User: Which surface of the target does this antibody Fv cover? The target is a transglycosylase SLT domain-containing protein from Streptomyces.

Target sequence: MELSEVTYEDPDDESGESAMRTYARRACELTGMDPEYGVPALVTIALRESASNHPQWRVNTNDSNTHGPVMADGHPQNCSRGATQCIPPTFAAYHQEGTATTPYDVVACMCATINYVRARYDVNQSGSNFAERVQQADPDRPPKGY

Starting design: VH: QVQLQESGPGLVKPSETLSLTCTVSGFPVSKANWHWVRQAPGKGLEWLGVIVDPESSLYNTPFTSRLTISVDTSKNQFSLKLSSVTAADTAVYYCAREHLEAFDHWGQGTLVTVSS VL: EIVLTQSPDFQSVTPKEKVTITCRASQSVGDILHWYQQKPDQSPKLLIKHSSELESGIPSRFSGSGSGTDFTLTINSLEAEDAATYYCQQAIKLPLTFGQGTKLEIK

Predicted starting complex, target first:
């Protein structure tokens, strides 16, 4: 999708690990990833990036990011957003057809993350190498931004 | 504040291994993805590969059999080894930091000449 | 592999004029396209990220636009210090690729 088509409403999806598993399973279904591999990986990323979609952590304002245009949610364009913390250009470029246009929608954000890691981290279709390729997705390794 | 500096031999014989080190200051090497890019004399920029963690490196297709990128977190450095070099590998080699998919910091570059 | 084709390869320009450089991708890169400036004997310097976002510390005479396959770097009032080679670069997927470069010289 085009960057100009990204919207910034927050649907206030559920928080917590159980909710993240449910959203991750749906994201795997929509992107053709095996939930056996994709769900643990996405849940780990969401925990690390947003405390499993906690309202306080859905936007990252602590990166010394640019002073670019302020978007409809009151934050600069390049602040990362959503459960898995996509910046708007990334969310737009890797947006999954048929999902919401806001990075605050957990399923849409997770789908974009799946498409992103397939393109930039060589994660395979089934996701069997997801945790191997993406340190942030591996619960047995320390956190590292992706 | 973030600075990158390439170091290593400027002359390498054909068939030998080109070895370079990028020393990072002002930022932990464990906290970003690090790239190597080269530029043959009078030519454009060519992406070689990236290291995303000590166990995971990704390489441009022509280099998958010859290129190794590694990281040493204790020295805050990452390194490049390119085996079986030829004159075609003569280039200026740059290390770079990735931030938001862009290369926001580059080393000064080091010329490596492959010659008998 | 995504091929980026810049135009022109070379341009001799007069100070204070507006300069436009184009970059065309062989397939869509969304907005994940960046511009670098490289002066002689220097490393590349990031100018524009994500098609249109000016990097901190870069003069406002530089701007970028475009999405998908067609992108433009604009220098609104050229200064002598802008004589350099300019590269576009896609980062949507591996392998990362650069355009062939556009060299600007001052008349």
């Amino acid at each position: 999708m085009e960057l100009s088509e990204v919207t910034y409403e927050d649907p206030d999806d559920e928080s917590g690990e159980s909710a993240m598993r449910t959203y991750a399973r749906r994201a795997c279904e929509l992107t053709g990833m095996d939930p056996e591999y994709g769900v643990p990986a996405l849940v780990t990323i969401a925990l690390r990036e947003s405390a499993s979609n906690h309202p306080q952590w859905r936007v990252n304002t602590n990166d010394s990011n640019t002073h670019g245009p302020v978007m409809a949610d009151g934050h600069p364009q390049n602040c990362s957003r959503g459960a898995t913390q996509c910046i708007p250009p990334t969310f737009a470029a890797y947006h999954q057809e048929g999902t919401a246009t806001t990075p605050y929608d957990v399923v849409a954000c997770m789908c974009a993350t799946i498409n992103y890691v397939r393109a930039r981290y060589d994660v395979n279709q089934s996701g069997s190498n997801f945790a191997e390729r993406v340190q942030q997705a591996d619960p047995d390794r320390p956190p590292k931004g992706y | 504040q973030v600075q990158l500096q390439e170091s290593g031999p400027g002359l390498v014989k054909p068939s030998e291994t080109l070895s370079l080190t990028c020393t990072v200051s002002g930022f932990p090497v464990s906290k970003a993805n690090w790239h190597w890019v080269r530029q043959a004399p009078g030519k454009g920029l060519e992406w070689l590969g990236v290291i995303v963690d000590p166990e995971s490196s990704l390489y441009n297709t022509p280099f998958t059999s010859r290129l190794t990128i590694s990281v040493d977190t204790s020295k805050n450095q990452f390194s490049l080894k390119l085996s079986s070099v030829t004159a075609a590998d003569t280039a200026v080699y740059y290390c770079a930091r990735e931030h938001l998919e862009a290369f926001d910091h580059w080393g000064q570059g080091t010329l490596v000449t492959v010659s008998s | 592999e995504i091929v980026l084709t810049q135009s022109p390869d070379f341009q001799s320009v007069t100070p204070k004029e507006k300069v436009t450089i184009t970059c065309r991708a062989s397939q869509s890169v969304g907005d994940i396209l960046h511009w670098y400036q490289q002066k002689p004997d220097q490393s590349p310097k990031l100018l524009i990220k994500h098609s249109s976002e000016l990097e901190s510390g870069i003069p406002s005479r530089f701007s970028g636009s475009g999405s998908g396959t067609d992108f433009t770097l604009t220098i609104n009032s050229l200064e002598a210090e802008d004589a350099a080679t300019y590269y576009c670069q896609q980062a949507i997927k591996l392998p990362l690729t650069f355009g062939q470069g556009t060299k600007l010289e001052i008349k």

Advisor: It covers several helices and neighbouring loops, a surface that mixes hydrophobic and aromatic side chains with charged ones. The structures and binding effects described here are plausible, but all are computed rather than measured. Numbering runs sequentially along each chain, not by an antibody scheme.

User: Light-chain Ile92 rests against the target's Tyr94 and hydrogen-bonds to it through its own backbone. What does I92W do?

Advisor: It ranks far lower than the start. No reliable binding pose emerges, so the reason is uncertain, but tryptophan may be too bulky to fit beside that tyrosine.

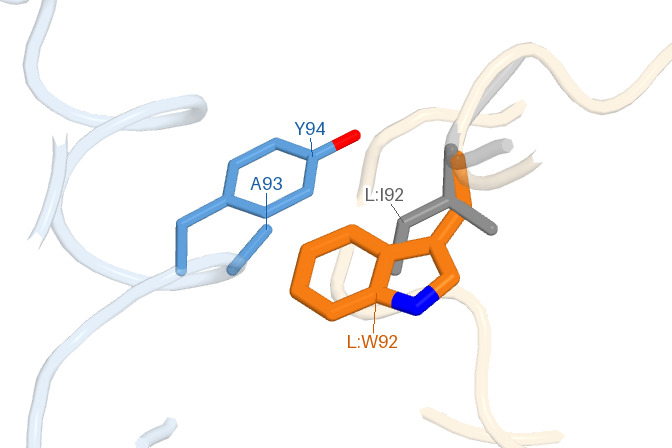
Light-chain I92W laid onto the earlier design's pose, with the old side chain gray, the new one orange, and target Ala93 and Tyr94 blue. Only one of the repeated predictions is pictured each time, with dashes for its possible hydrogen bonds; the text follows the consensus of the predictions, so the two can differ.

User: What about heavy-chain V52Y with light-chain E53L? The valine touches target Tyr121 and its backbone bonds to target Lys144, while the glutamate hydrogen-bonds to target Asn78.

Advisor: The pair ranks higher and becomes the best design so far. The tyrosine keeps the valine's contacts and adds a hydrogen bond to the backbone of target Arg120, while the leucine lies against target Asn78. Either the longer reach or the new packing could help, and this step cannot separate them.

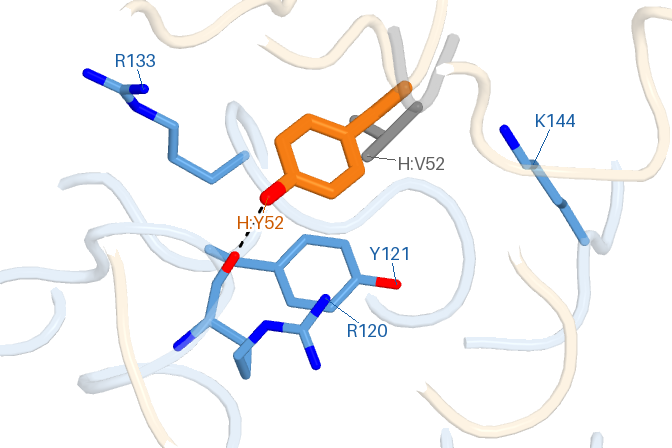
Heavy-chain V52Y with target Arg120, Tyr121, Arg133 and Lys144.

User: Light-chain Asp31 touches target Leu3 and bonds to its backbone, and light-chain Ile32 sits on target Pro89 and Ala93. How does D31W/I32W fare?

Advisor: It ranks far lower than the best design so far, and the antibody cannot be placed with confidence. Two large rings probably crowd this helical patch.

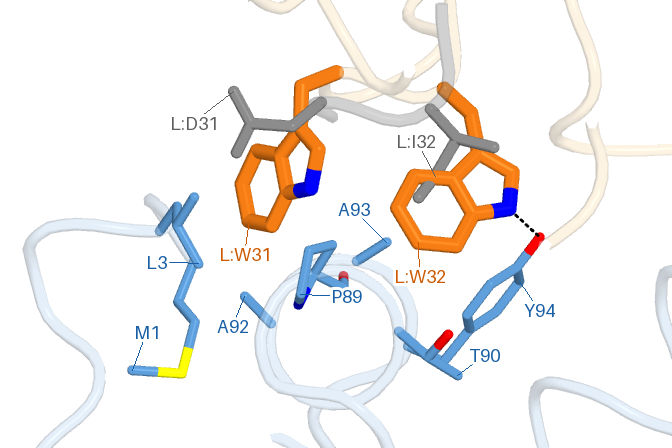
Light-chain D31W/I32W with target Leu3, Pro89, Ala93 and Tyr94.

User: Heavy-chain Tyr52 now contacts target Arg120, Tyr121 and Lys144. What happens with Y52R?

Advisor: The variant ranks lower, so tyrosine stays. Arginine makes similar contacts but brings a positive charge close to target Arg120, which likely repels it. Heavy-chain Glu101 also loses its hydrogen bond to target Tyr116.

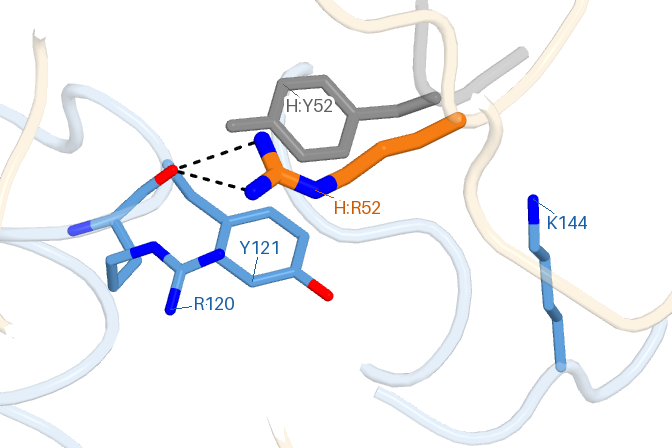
Heavy-chain Y52R with target Arg120, Tyr121 and Lys144.

User: Back at light-chain Ile92, against target Tyr94, what does I92D give?

Advisor: A far lower rank, with no dependable pose. Aspartate presumably gives up hydrophobic contact and puts a charge beside the ring. Taken with the tryptophan result, this suggests that the site suits a medium-sized nonpolar side chain.

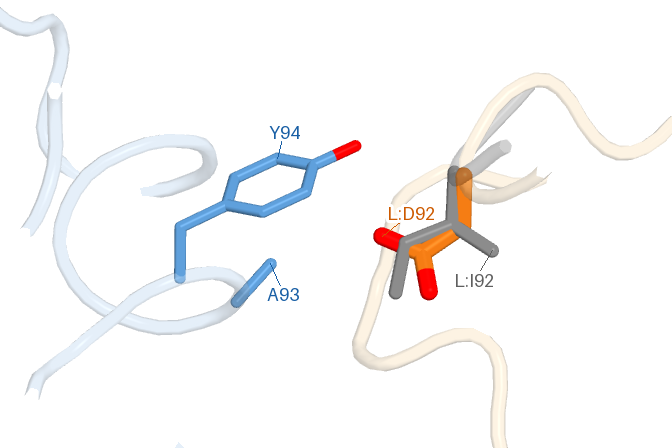
Light-chain I92D laid onto the earlier design's pose, with target Ala93 and Tyr94.

User: Suppose heavy-chain D53E and light-chain D31E come together. The first aspartate forms a salt bridge with target Arg141, and the second contacts target Leu3.

Advisor: The rank is about the same, and neither substitution is kept. Heavy-chain Glu53 pairs with target Lys144 as well as Arg141, while light-chain Glu31 repeats the old contacts. The added attraction may be offset by the cost of ordering longer side chains.

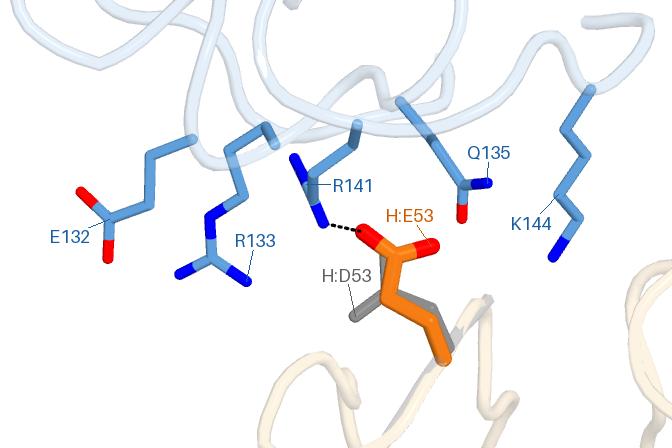
Heavy-chain D53E with target Arg133, Arg141 and Lys144.

User: Heavy-chain Leu58 lies against target Tyr121 and Asp122. How does L58S compare?

Advisor: It ranks higher and is carried forward. The serine hydrogen-bonds to target Asp122 and Arg133, so a small hydroxyl seems to suit these charged neighbours better than a hydrocarbon does. Elsewhere, heavy-chain Ser56 gains a bond to the backbone of target Glu132, and light-chain Leu96 settles against target Arg120.

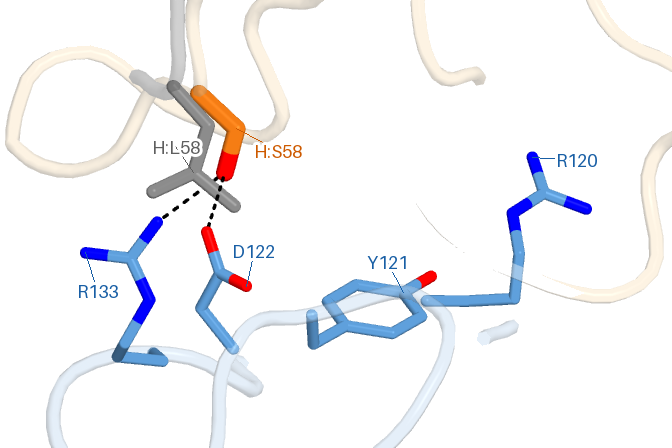
Heavy-chain L58S with target Tyr121, Asp122 and Arg133.

User: What does light-chain D31W do alone, replacing the aspartate that touches and bonds to target Leu3?

Advisor: This step ranks lower. Tryptophan still touches that leucine but loses the bond to its backbone, and the large ring may be awkward to accommodate.

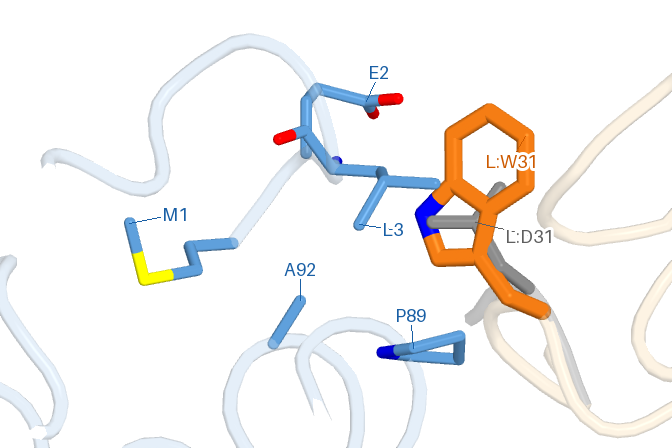
Light-chain D31W with target Glu2, Leu3 and Pro89.

User: Light-chain Ala91 hydrogen-bonds through its backbone to target Arg120. What about A91G?

Advisor: The rank hardly moves, and alanine stays. Glycine makes the same backbone bond, which suggests the methyl group contributes little.

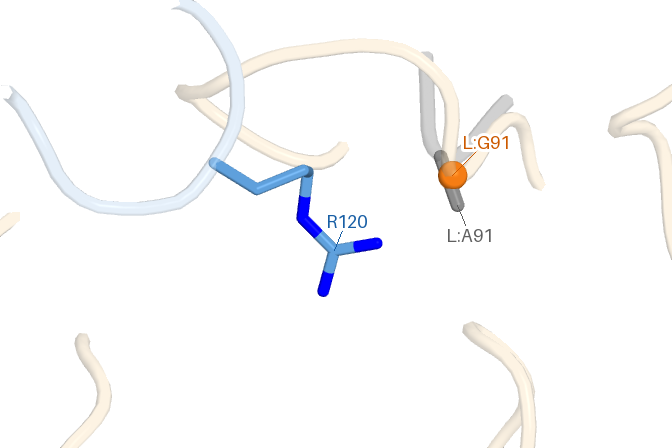
Light-chain A91G with target Arg120.

User: Light-chain Leu94 has a backbone-to-backbone bond with target Ala119 and leans on target Arg120. Where does L94R land?

Advisor: Far lower in the ranking. The arginine keeps those contacts, adds bonds to the backbone of both residues and forms a salt bridge with target Asp122. Heavy-chain Ser56 now touches target Arg133, while light-chain Leu96 loses target Arg120. The contacts do not readily explain so large a drop, though partly burying a positive charge beside another arginine could be costly.

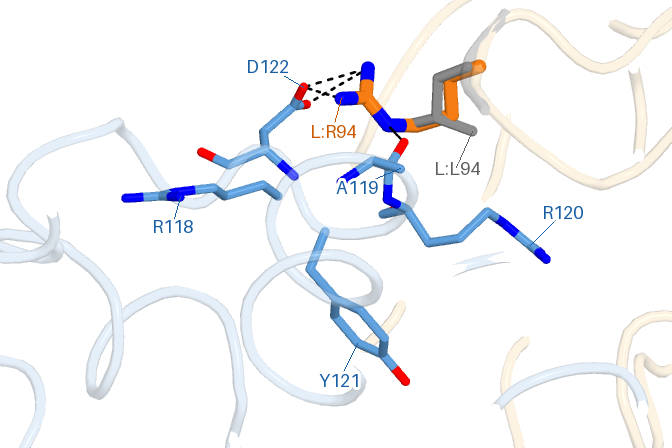
Light-chain L94R with target Ala119, Arg120 and Asp122.

User: And light-chain D31A, at the aspartate that bonds to the backbone of target Leu3?

Advisor: It ranks higher, making it the best design so far. Alanine only grazes that leucine, and light-chain His50 gains contact with target Ile87. In the starting design the aspartate sits near target Glu2, so removing its charge may ease repulsion. That would fit glutamate changing nothing, with tryptophan's bulk outweighing any such relief.

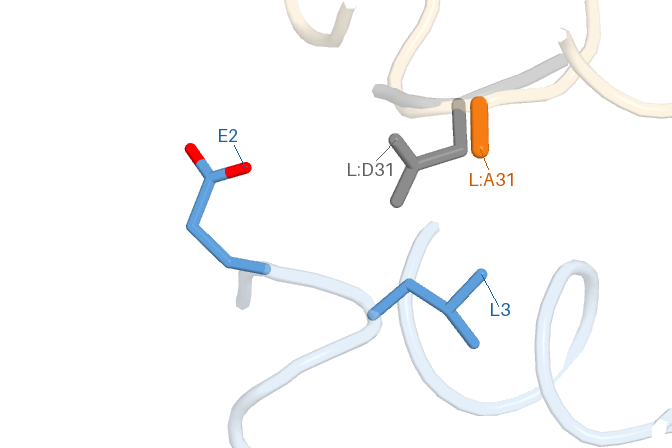
Light-chain D31A with target Glu2 and Leu3.

User: How about heavy-chain S57Q with light-chain A91E? The serine's backbone bonds to target Arg133, and the alanine's to target Arg120.

Advisor: Together they rank lower. Both backbone bonds persist, the glutamate adds a salt bridge to target Arg120, and light-chain Ala31 sits more snugly on target Leu3. However, heavy-chain Leu100 shifts from target Ile87 to Asp63, and heavy-chain Glu101 loses its bond to target Tyr116. Disturbing that loop, CDR-H3, may be the cost, although neither substitution is tested alone.

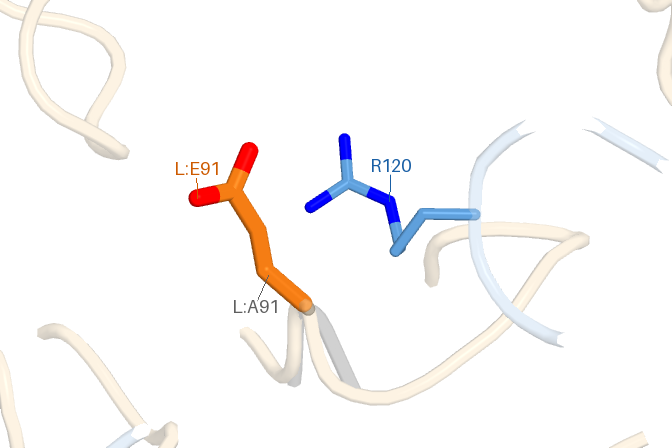
Light-chain A91E with target Arg120.

User: What does heavy-chain S57A do, given that serine's backbone bond to target Arg133?

Advisor: It ranks about level and is not kept. The bond survives, as expected for one that needs no side chain, and heavy-chain Ser56 comes to rest against the same arginine.

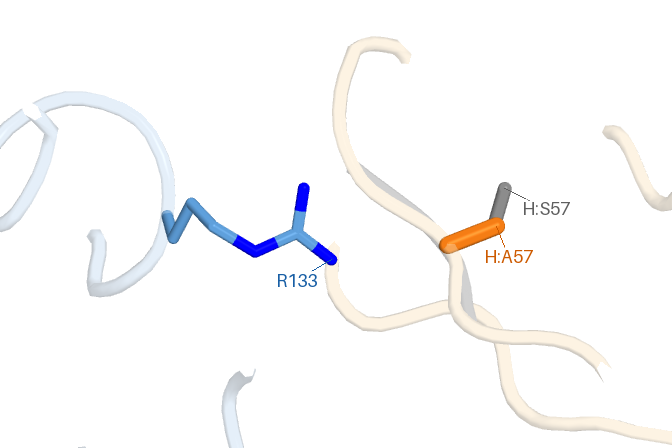
Heavy-chain S57A with target Arg133.

User: Heavy-chain Ser56 bonds to the backbone of target Glu132, while heavy-chain Asp104 has no lasting target contact. What comes of S56Q/D104T?

Advisor: The ranking is essentially unchanged, so both original residues stay. The glutamine touches and hydrogen-bonds to target Glu132 and Arg133, the threonine finds no steady partner, and heavy-chain Leu100 picks up target Asn65. The new polar contacts may merely replace bonds to water.

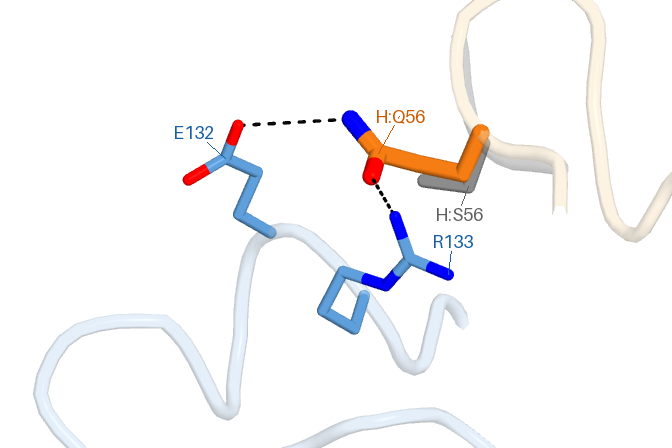
Heavy-chain S56Q with target Glu132 and Arg133.

User: What about light-chain A91Y, at the alanine whose backbone bonds to target Arg120?

Advisor: That variant ranks far lower. Tyrosine keeps the bond and presses against the arginine. Heavy-chain Glu101 leaves target Tyr116 to form a salt bridge with that same arginine, and heavy-chain Leu100 loses target Ile87. As with the glutamate variant, a larger side chain here appears to displace CDR-H3.

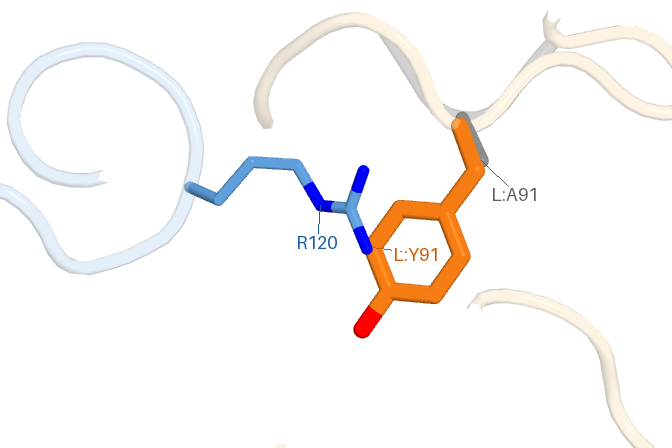
Light-chain A91Y with target Arg120.

User: Heavy-chain His35 only brushes target Arg120. How does H35Q rank?

Advisor: About the same, so histidine remains. Glutamine makes equally faint contact, which probably explains the indifference, and heavy-chain Ser56 gains contact with target Arg133.

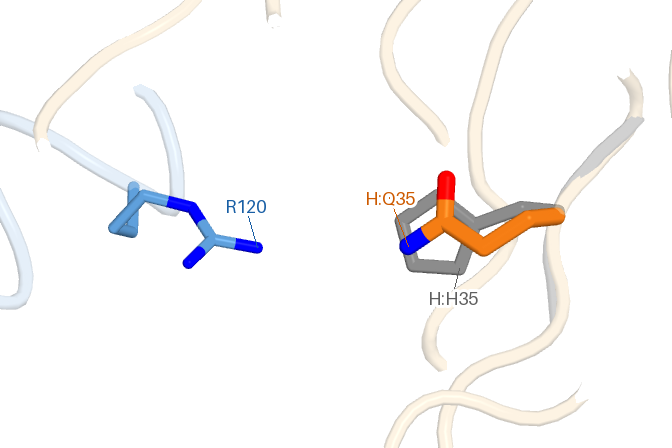
Heavy-chain H35Q with target Arg120.

User: Which design is best overall?

Advisor: The one carrying heavy-chain V52Y/L58S and light-chain D31A/E53L. It ranks far higher than the start, and its interface is predicted with confidence.

Final design: VH: QVQLQESGPGLVKPSETLSLTCTVSGFPVSKANWHWVRQAPGKGLEWLGVIYDPESSSYNTPFTSRLTISVDTSKNQFSLKLSSVTAADTAVYYCAREHLEAFDHWGQGTLVTVSS VL: EIVLTQSPDFQSVTPKEKVTITCRASQSVGAILHWYQQKPDQSPKLLIKHSSLLESGIPSRFSGSGSGTDFTLTINSLEAEDAATYYCQQAIKLPLTFGQGTKLEIK

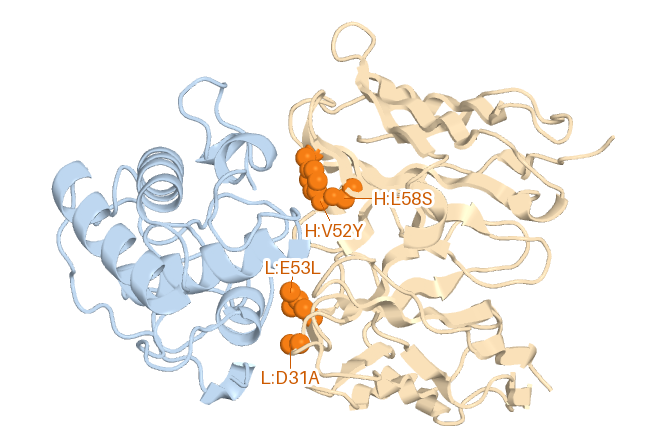
The whole final complex, with the target pale blue, the binder pale orange and the side chains that differ from the start as orange spheres.

User: What does this target want from a binder?

Advisor: The predictions favor an interface built around target Arg120 and Tyr121. Heavy-chain Glu98 pairs with the arginine, light-chain Leu94 and Leu96 lie against it, and heavy-chain Tyr52 and Asn33 engage the tyrosine. Nearby, they favor a small polar residue at heavy-chain 58, for target Asp122 and Arg133, and accept either acidic residue at heavy-chain 53, facing target Arg141.

The target's stretch from Ile87 to Tyr94 is met by medium-sized hydrophobic residues: light-chain Ile32 and Ile92, and heavy-chain Leu100. Light-chain Leu53 covers target Asn78, though its benefit is not isolated. Light-chain 31 does best small and uncharged. Light-chain 91 does best small too, apparently leaving heavy-chain Glu101 bonded to target Tyr116, a contact lost in several lower-ranking variants.

The predictions disfavor large aromatic residues at light-chain 31, 91 and 92, aspartate at light-chain 92, and arginine at heavy-chain 52 or light-chain 94, beside target Arg120. Added salt bridges do not improve predicted binding in these variants, so fitting the available space and avoiding like charges appear to matter more than adding contacts.